Designing a minibinder against ribosomal protein bL21

The surface this binder covers is made of strands and an adjoining loop, where hydrophobic side chains lie alongside arginines and glutamines. It belongs to the large ribosomal subunit protein bL21 from Phytoplasma australiense, and the binder is a helical protein of 87 residues. All structures and outcomes here come from computational prediction, so real binding may differ.

Target sequence: MFAIIRTGGKQLRVSEGQEIFVEKLPINPEQNYEFKEVLAVYGEKSILGQPYVEGAKVQAQVIKNDRAKKIIVFKYKRRKKYRCKQGHRQAYTKLLITKIIA

Starting binder: GEEERRKYSEEELKIMMENFIFMLEYAVEEGIITKEEFEKIRDLFEKNYEEILKDEEYNEISESLRDGKMTLTEALRAFIKFVKKFQ

The two are predicted to dock like this:
């Protein structure tokens, strides 16, 4: 059984026991979080949302909030005295999916 | 049953469109369609999503999946066949 959730404007496939990374949520580590924007549930019974599956929830526990390692975003750069060093470090929340309720 | 006619807001239709495209990506991963077929079906769906999502055939496939009359793979194939009618 897996669900499709919408968070941060993106869809993610999730299963119970899965660790996922999402855009940073305003929640503290070790707290529980509940995704209510469930677009679909697939399993022994499968339900497509219209747009959301009513009454469906995906429960998770926050493992940590962090920022990704600095990555160098490729850009076309013109040679100038100006130094163009763009590090992009996406803030994210790591969660453990604990329960899919449909 | 059809107790009330569903009306979707523009935002709801867009969310449902995005979810369908995500399902098409899953179909590519599972080898149900090629990436080339994905791009064609995606384009057809994006052009016609309001008509497709409101059509009774879309709803019938969705209900068959919910009722266990179709597997996920069967439902994906049925959706794709339906979308191809909008060529």

Each variant is built on the running best, initially the starting binder, and compared with it. Mutated positions always belong to the binder.

Problem. What happens with F to Y at position 22, M to L at position 23 and F to Y at position 79?

Solution. Predicted binding is about the same, and the running best stands. Y22 keeps the ring's packing on target I4, Q11 and R13 and adds a hydrogen bond to the R13 backbone. L23 settles against target Y42, but Y79 largely withdraws from target L48, so gains and losses may cancel.

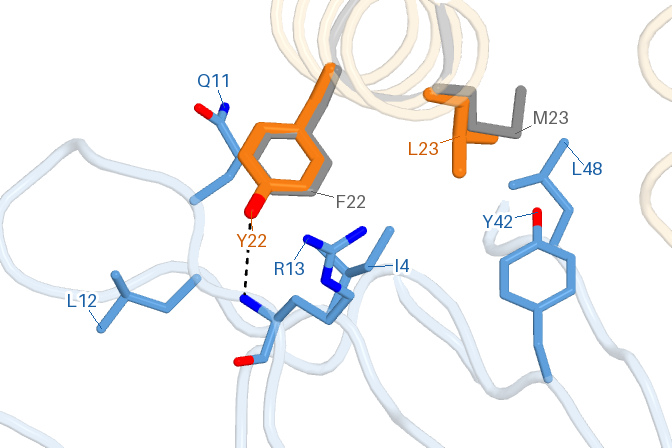
F to Y at position 22 and M to L at position 23 near target I4, R13 and Y42, with the old binder overlaid on the new pose, old side chains gray, new ones orange and target residues blue. Throughout, dashed lines are the polar contacts of just the one model drawn; the discussion ignores those that don't recur across predictions.

Problem. What of Y to T at position 8, R to L at position 66 and L to W at position 72?

Solution. This is predicted to diminish binding greatly, leaving no reliable pose. Binder Y8 only grazes target Q50 beforehand, while R66 bonds backbone to backbone with target S46, and L72 rests on target F2 and Y42. Tryptophan may be too bulky there, though any of the three could be responsible.

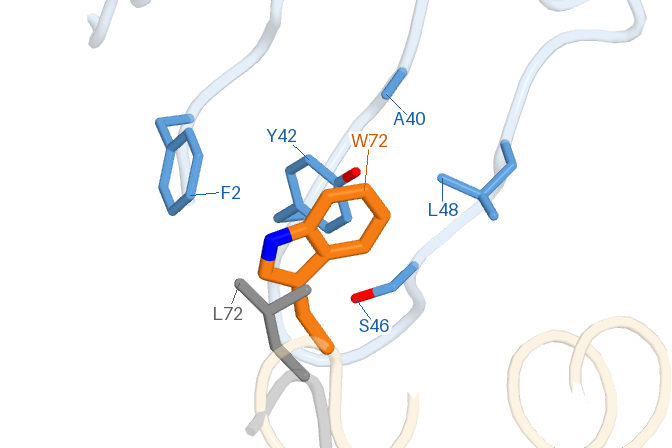
L to W at position 72, overlaid on the earlier pose near target F2 and Y42.

Problem. How does the binder take Y to W at position 8, E to D at position 29 and L to I at position 72?

Solution. The score hardly moves, so nothing is kept. W8 packs on target Q50 and hydrogen-bonds to its backbone, while the shorter acid D29 preserves the salt bridge to target R13. I72 holds target Y42 but loses F2.

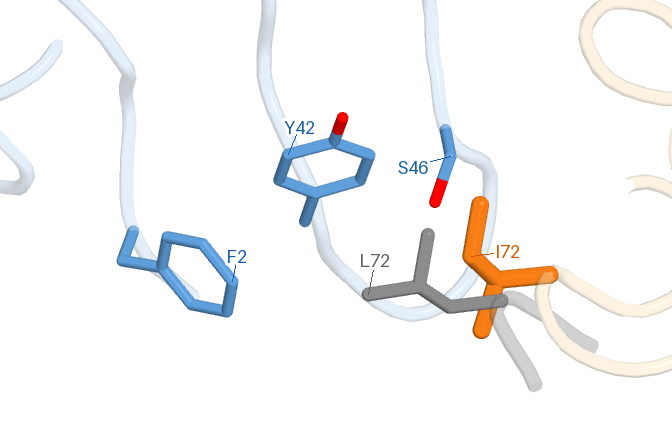
L to I at position 72 beside target F2, Y42 and S46.

Problem. What follows from E to R at position 12, L to Y at position 72 and F to W at position 79?

Solution. The variant is far inferior by the score and cannot be placed with confidence. The original residues lie against target P51, the F2 and Y42 pair, and L48, respectively. All three replacements are larger, so crowding is plausible.

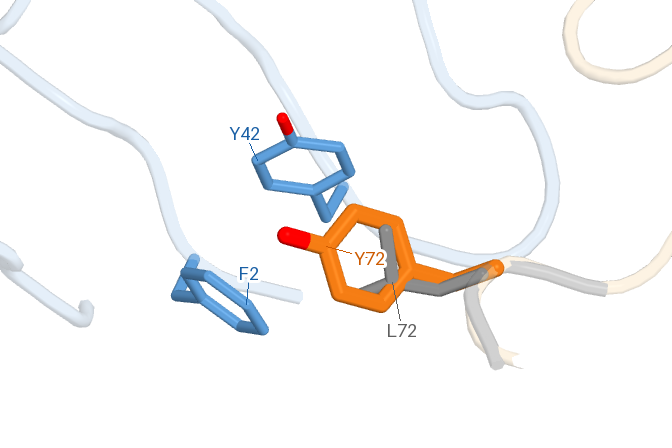
L to Y at position 72, overlaid on the earlier pose near target F2 and Y42.

Problem. Does it matter if R to I at position 66 accompanies L to I at position 72?

Solution. Predicted binding falls steeply, and no dependable pose emerges. I72 is tolerated in an earlier combination, so suspicion falls on I66. Its branched side chain might disturb the backbone hydrogen bond to target S46, but the old contacts cannot establish that.

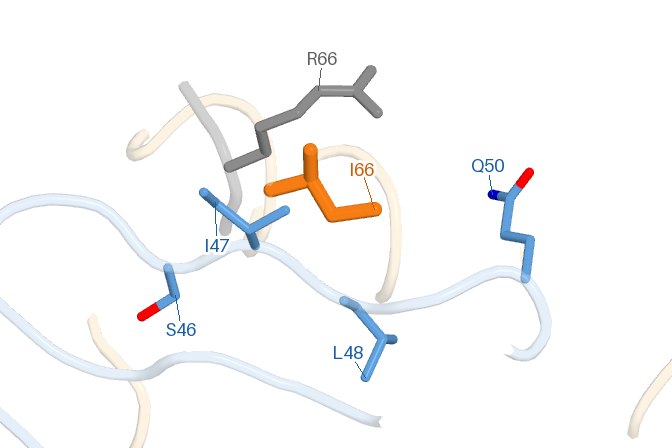
R to I at position 66 near target S46, I47 and L48.

Problem. What do Y to K at position 26 and L to I at position 65 do?

Solution. They are predicted to diminish binding sharply, with the pose left uncertain. Binder Y26 lies against target R13, which could repel a lysine. Binder L65 covers target S46 and L48, where isoleucine's different branching may fit poorly.

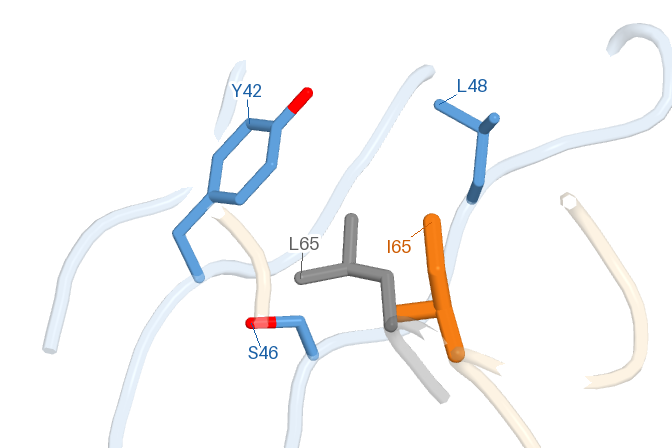
L to I at position 65 near target Y42, S46 and L48.

Problem. What comes of I to W at position 15, L to Q at position 65 and L to W at position 72?

Solution. By the score this is much inferior, and it has no trustworthy pose. Binder I15 normally fits against target R6 and P51. Large rings at 15 and 72 may overfill their sites, while glutamine at 65 would offer target L48 a polar partner.

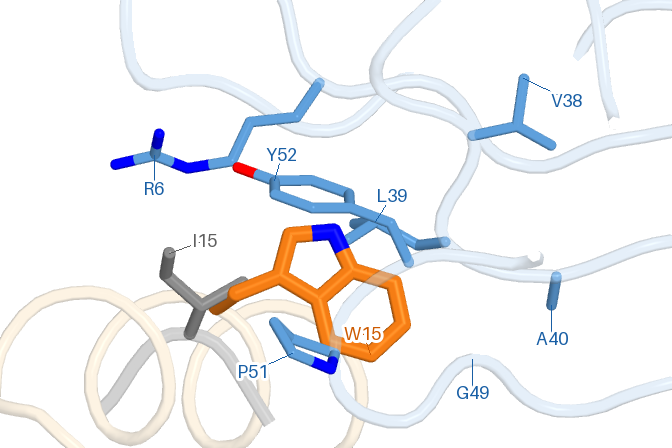
I to W at position 15, overlaid on the earlier pose near target R6, L39 and P51.

Problem. What about I to Q at position 15 with N to D at position 19?

Solution. A large drop in binding is predicted, without a convincing pose. Binder N19 sits against target L39, a hydrophobic neighbour that would poorly accommodate a charge. Glutamine also removes the hydrophobic side chain facing target R6 and P51.

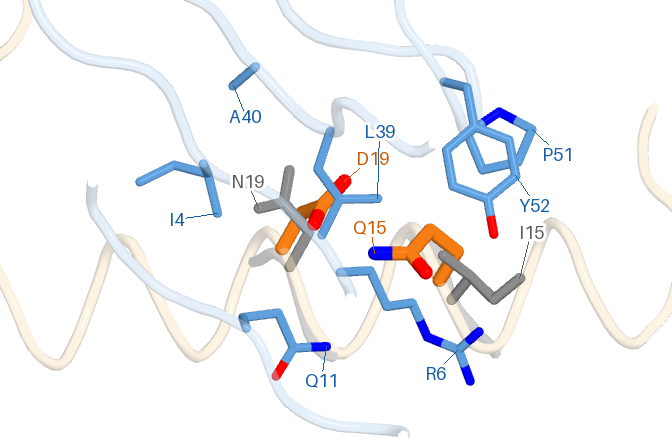
N to D at position 19 and I to Q at position 15, overlaid on the earlier pose near target R6, L39 and P51.

Problem. How do N to M at position 19 and S to V at position 62 fare?

Solution. The pair is predicted to boost binding and becomes the running best. M19 reaches target L48 as well as L39, and V62 packs on L48 where serine only brushes it. Covering these leucines with nonpolar side chains probably helps, though the credit cannot be divided. Elsewhere, binder Y8 gains a hydrogen bond to target Q50, and binder M23 meets target I4.

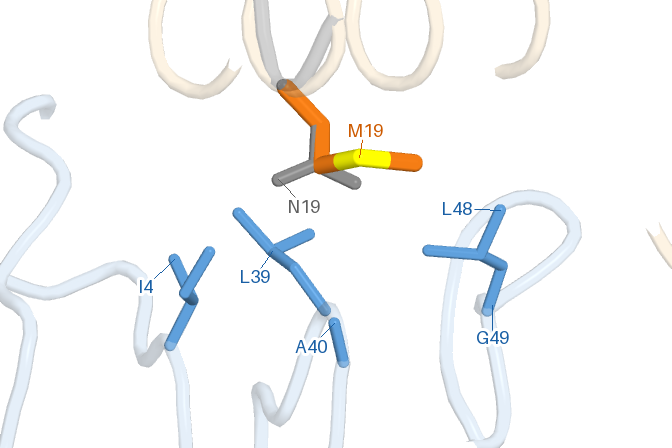
N to M at position 19 among target I4, L39 and L48.

Problem. What is the effect of F to E at position 22 and M to G at position 23?

Solution. The score is far inferior and the pose unreliable. Binder F22 spans target I4, Q11, L12 and R13, and binder M23 touches target I4 and Y42. The mutations likely strip away this packing, and glycine may also loosen the helix.

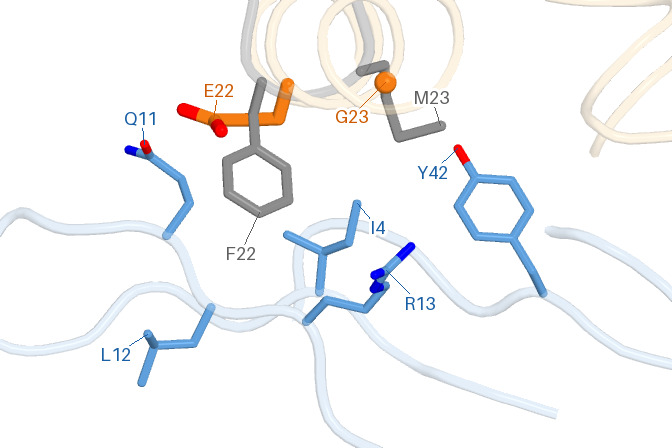
F to E at position 22 and M to G at position 23, overlaid on the earlier pose near target I4, R13 and Y42.

Problem. What changes with E to D at position 18 and N to S at position 59?

Solution. Predicted binding holds level, and neither mutation is kept. D18 still forms the salt bridge to target R6. S59 gives up asparagine's hydrogen bond to target Q50, which may be dispensable or offset by new packing of binder M19 on target I4 and binder Y26 on target F2.

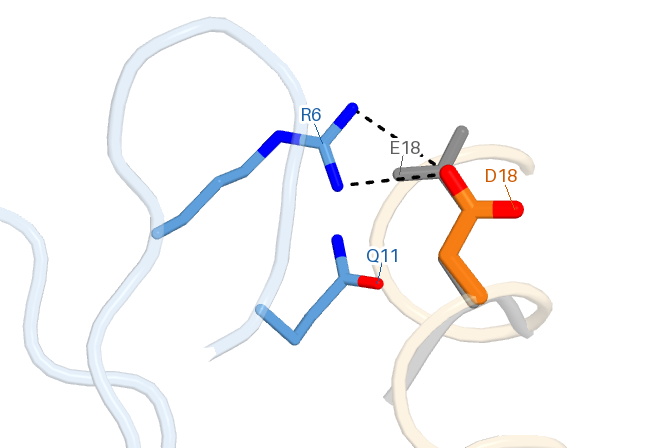
E to D at position 18 beside target R6 and Q11.

Problem. Where do Y to W at position 8, M to L at position 19 and F to Y at position 22 lead?

Solution. Together they are predicted to diminish binding severely, and no firm pose remains. W8 and Y22 each appear in earlier neutral variants, so leucine may lack methionine's reach across target L39 and L48. However, binder Y8 now hydrogen-bonds to target Q50, and replacing it or the broadly packed F22 could also matter.

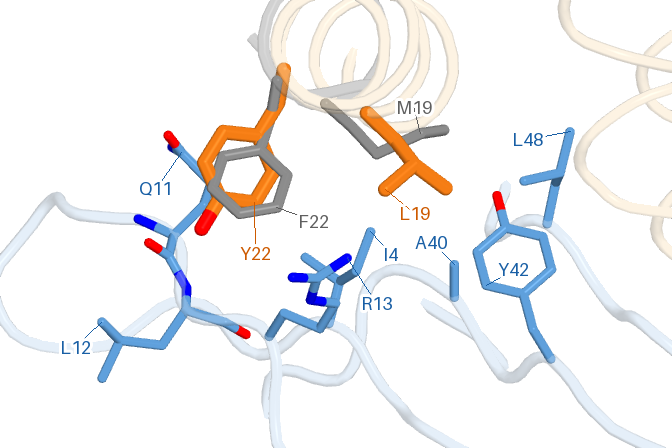
F to Y at position 22 and M to L at position 19, overlaid on the earlier pose near target I4, R13 and L48.

Problem. How does the design respond to E to Q at position 18 and R to K at position 66?

Solution. It roughly ties with the running best, which stays. Q18 trades the salt bridge for hydrogen bonds to target R6 and Q11, suggesting that a neutral polar partner can serve. K66 retains only a faint contact with target S46, so that backbone bond appears inessential.

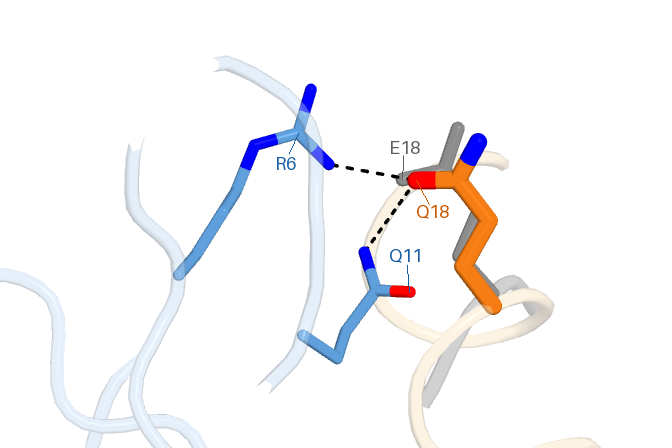
E to Q at position 18 beside target R6 and Q11.

Problem. What results from E to F at position 12 and M to D at position 16?

Solution. Modelled binding is much weaker, with no credible pose. Both original residues rest on target P51, and M16 also covers target Q50. A short, charged aspartate probably cannot replace that packing, and phenylalanine may crowd the loop.

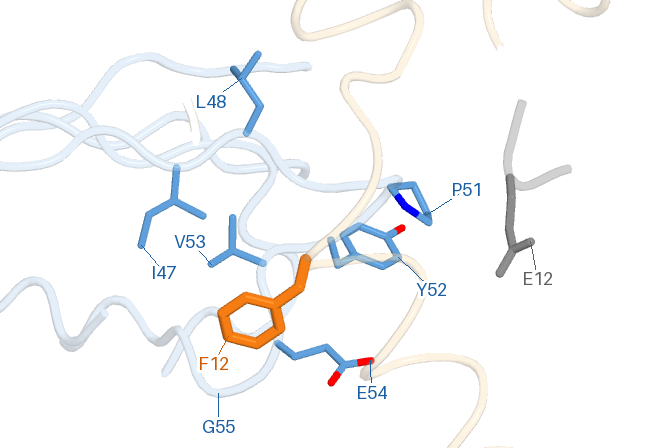
E to F at position 12, overlaid on the earlier pose near target P51 and Y52.

Problem. What about E to W at position 12, Y to M at position 26 and E to K at position 29?

Solution. This variant is greatly inferior by the score, and its placement is uncertain. Tryptophan may crowd target P51, and methionine removes the ring lying on target R13. Binder E29 has no stable contact in the running best, but lysine could bring a positive charge near that arginine.

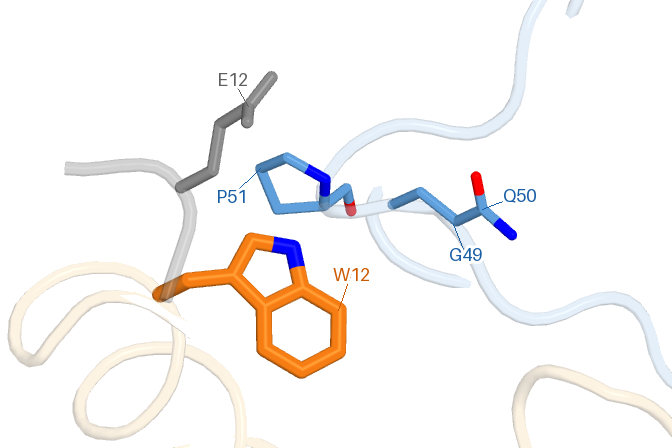
E to W at position 12 near target G49, Q50 and P51.

Problem. What happens with I to V at position 15 and Y to D at position 26?

Solution. Little change in binding is predicted, so the running best remains. V15 keeps isoleucine's contacts with target R6, P51 and Y52. D26 scarcely reaches target R13, which suggests the ring is optional, and binder M23 shifts from target I4 to L48.

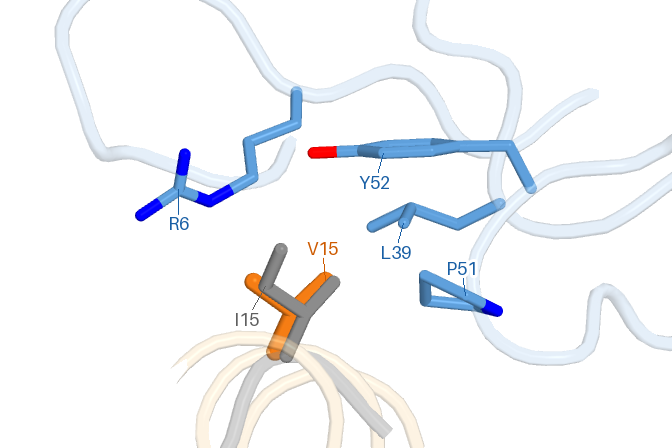
I to V at position 15 among target R6, P51 and Y52.

Problem. What do R to K at position 6, E to N at position 63 and R to N at position 66 bring?

Solution. The variant is superior by the score, and all three are carried forward. N66 replaces the bond to target S46 with packing on I47 and a hydrogen bond to the L48 backbone. An amide suits the exposed edge of a strand, making this a likely but unisolated contributor. Binder K6 loses a marginal contact with target Q50, while N63 gains one. Binder Y26 leaves target R13 and now lies on Y42.

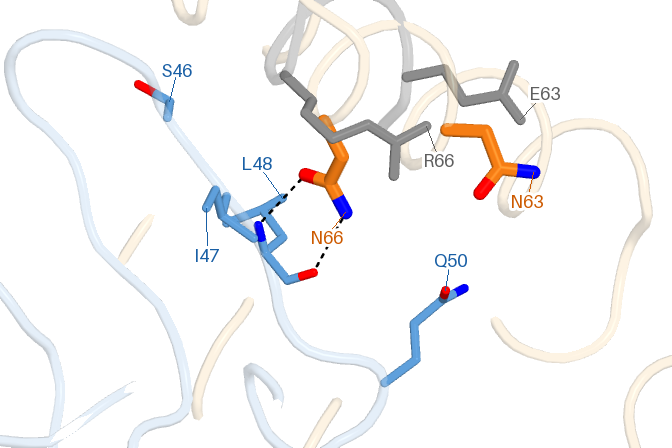
R to N at position 66 and E to N at position 63 along target S46, I47, L48 and Q50.

Problem. How do E to D at position 18 and Y to I at position 26 fare?

Solution. They are predicted to boost binding, giving a new running best. D18 keeps the salt bridge to target R6 but lets go of Q11. I26 packs on target R13 instead of Y42, perhaps against the arginine's nonpolar stem. Binder M19 gains target I4 and V62 regains target L48, while other contacts lapse, so no single cause stands out.

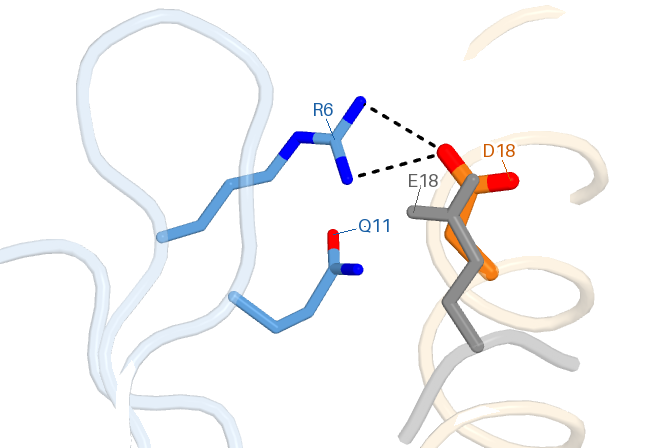
E to D at position 18 beside target R6 and Q11.

This last variant is the overall best, far superior to the start by the score and with a confidently predicted interface.

Final binder: GEEERKKYSEEELKIMMDMFIFMLEIAVEEGIITKEEFEKIRDLFEKNYEEILKDEEYNEIVNSLNDGKMTLTEALRAFIKFVKKFQ

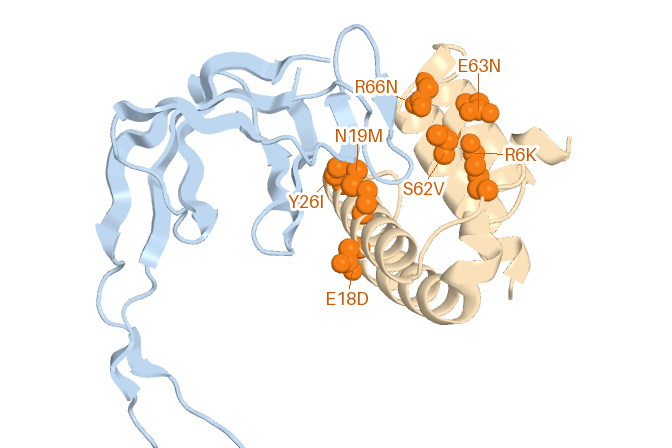
The final complex, with the target pale blue, the binder pale orange and side chains that differ from the start as orange spheres.

What does this target want? The predictions favor hydrophobic cover for target I4, L39 and L48, supplied by binder M19, F22, M23, V62, L65 and F79. They favor a compact aliphatic residue at binder position 15 and methionine at 16 against target P51, with leucine at 72 on target Y42. Around this core, they favor an acid at 18 for target R6, though glutamine is tolerated, I26 and an acid at 29 beside target R13, and asparagine at 66 for the target L48 backbone.

The predictions argue against large residues at binder positions 12, 15 and 72, acids at 16, 19 and 22, hydrophobic residues at 66, replacing L65, and lysine near target R13. Because every variant combines mutations, these preferences remain inferences.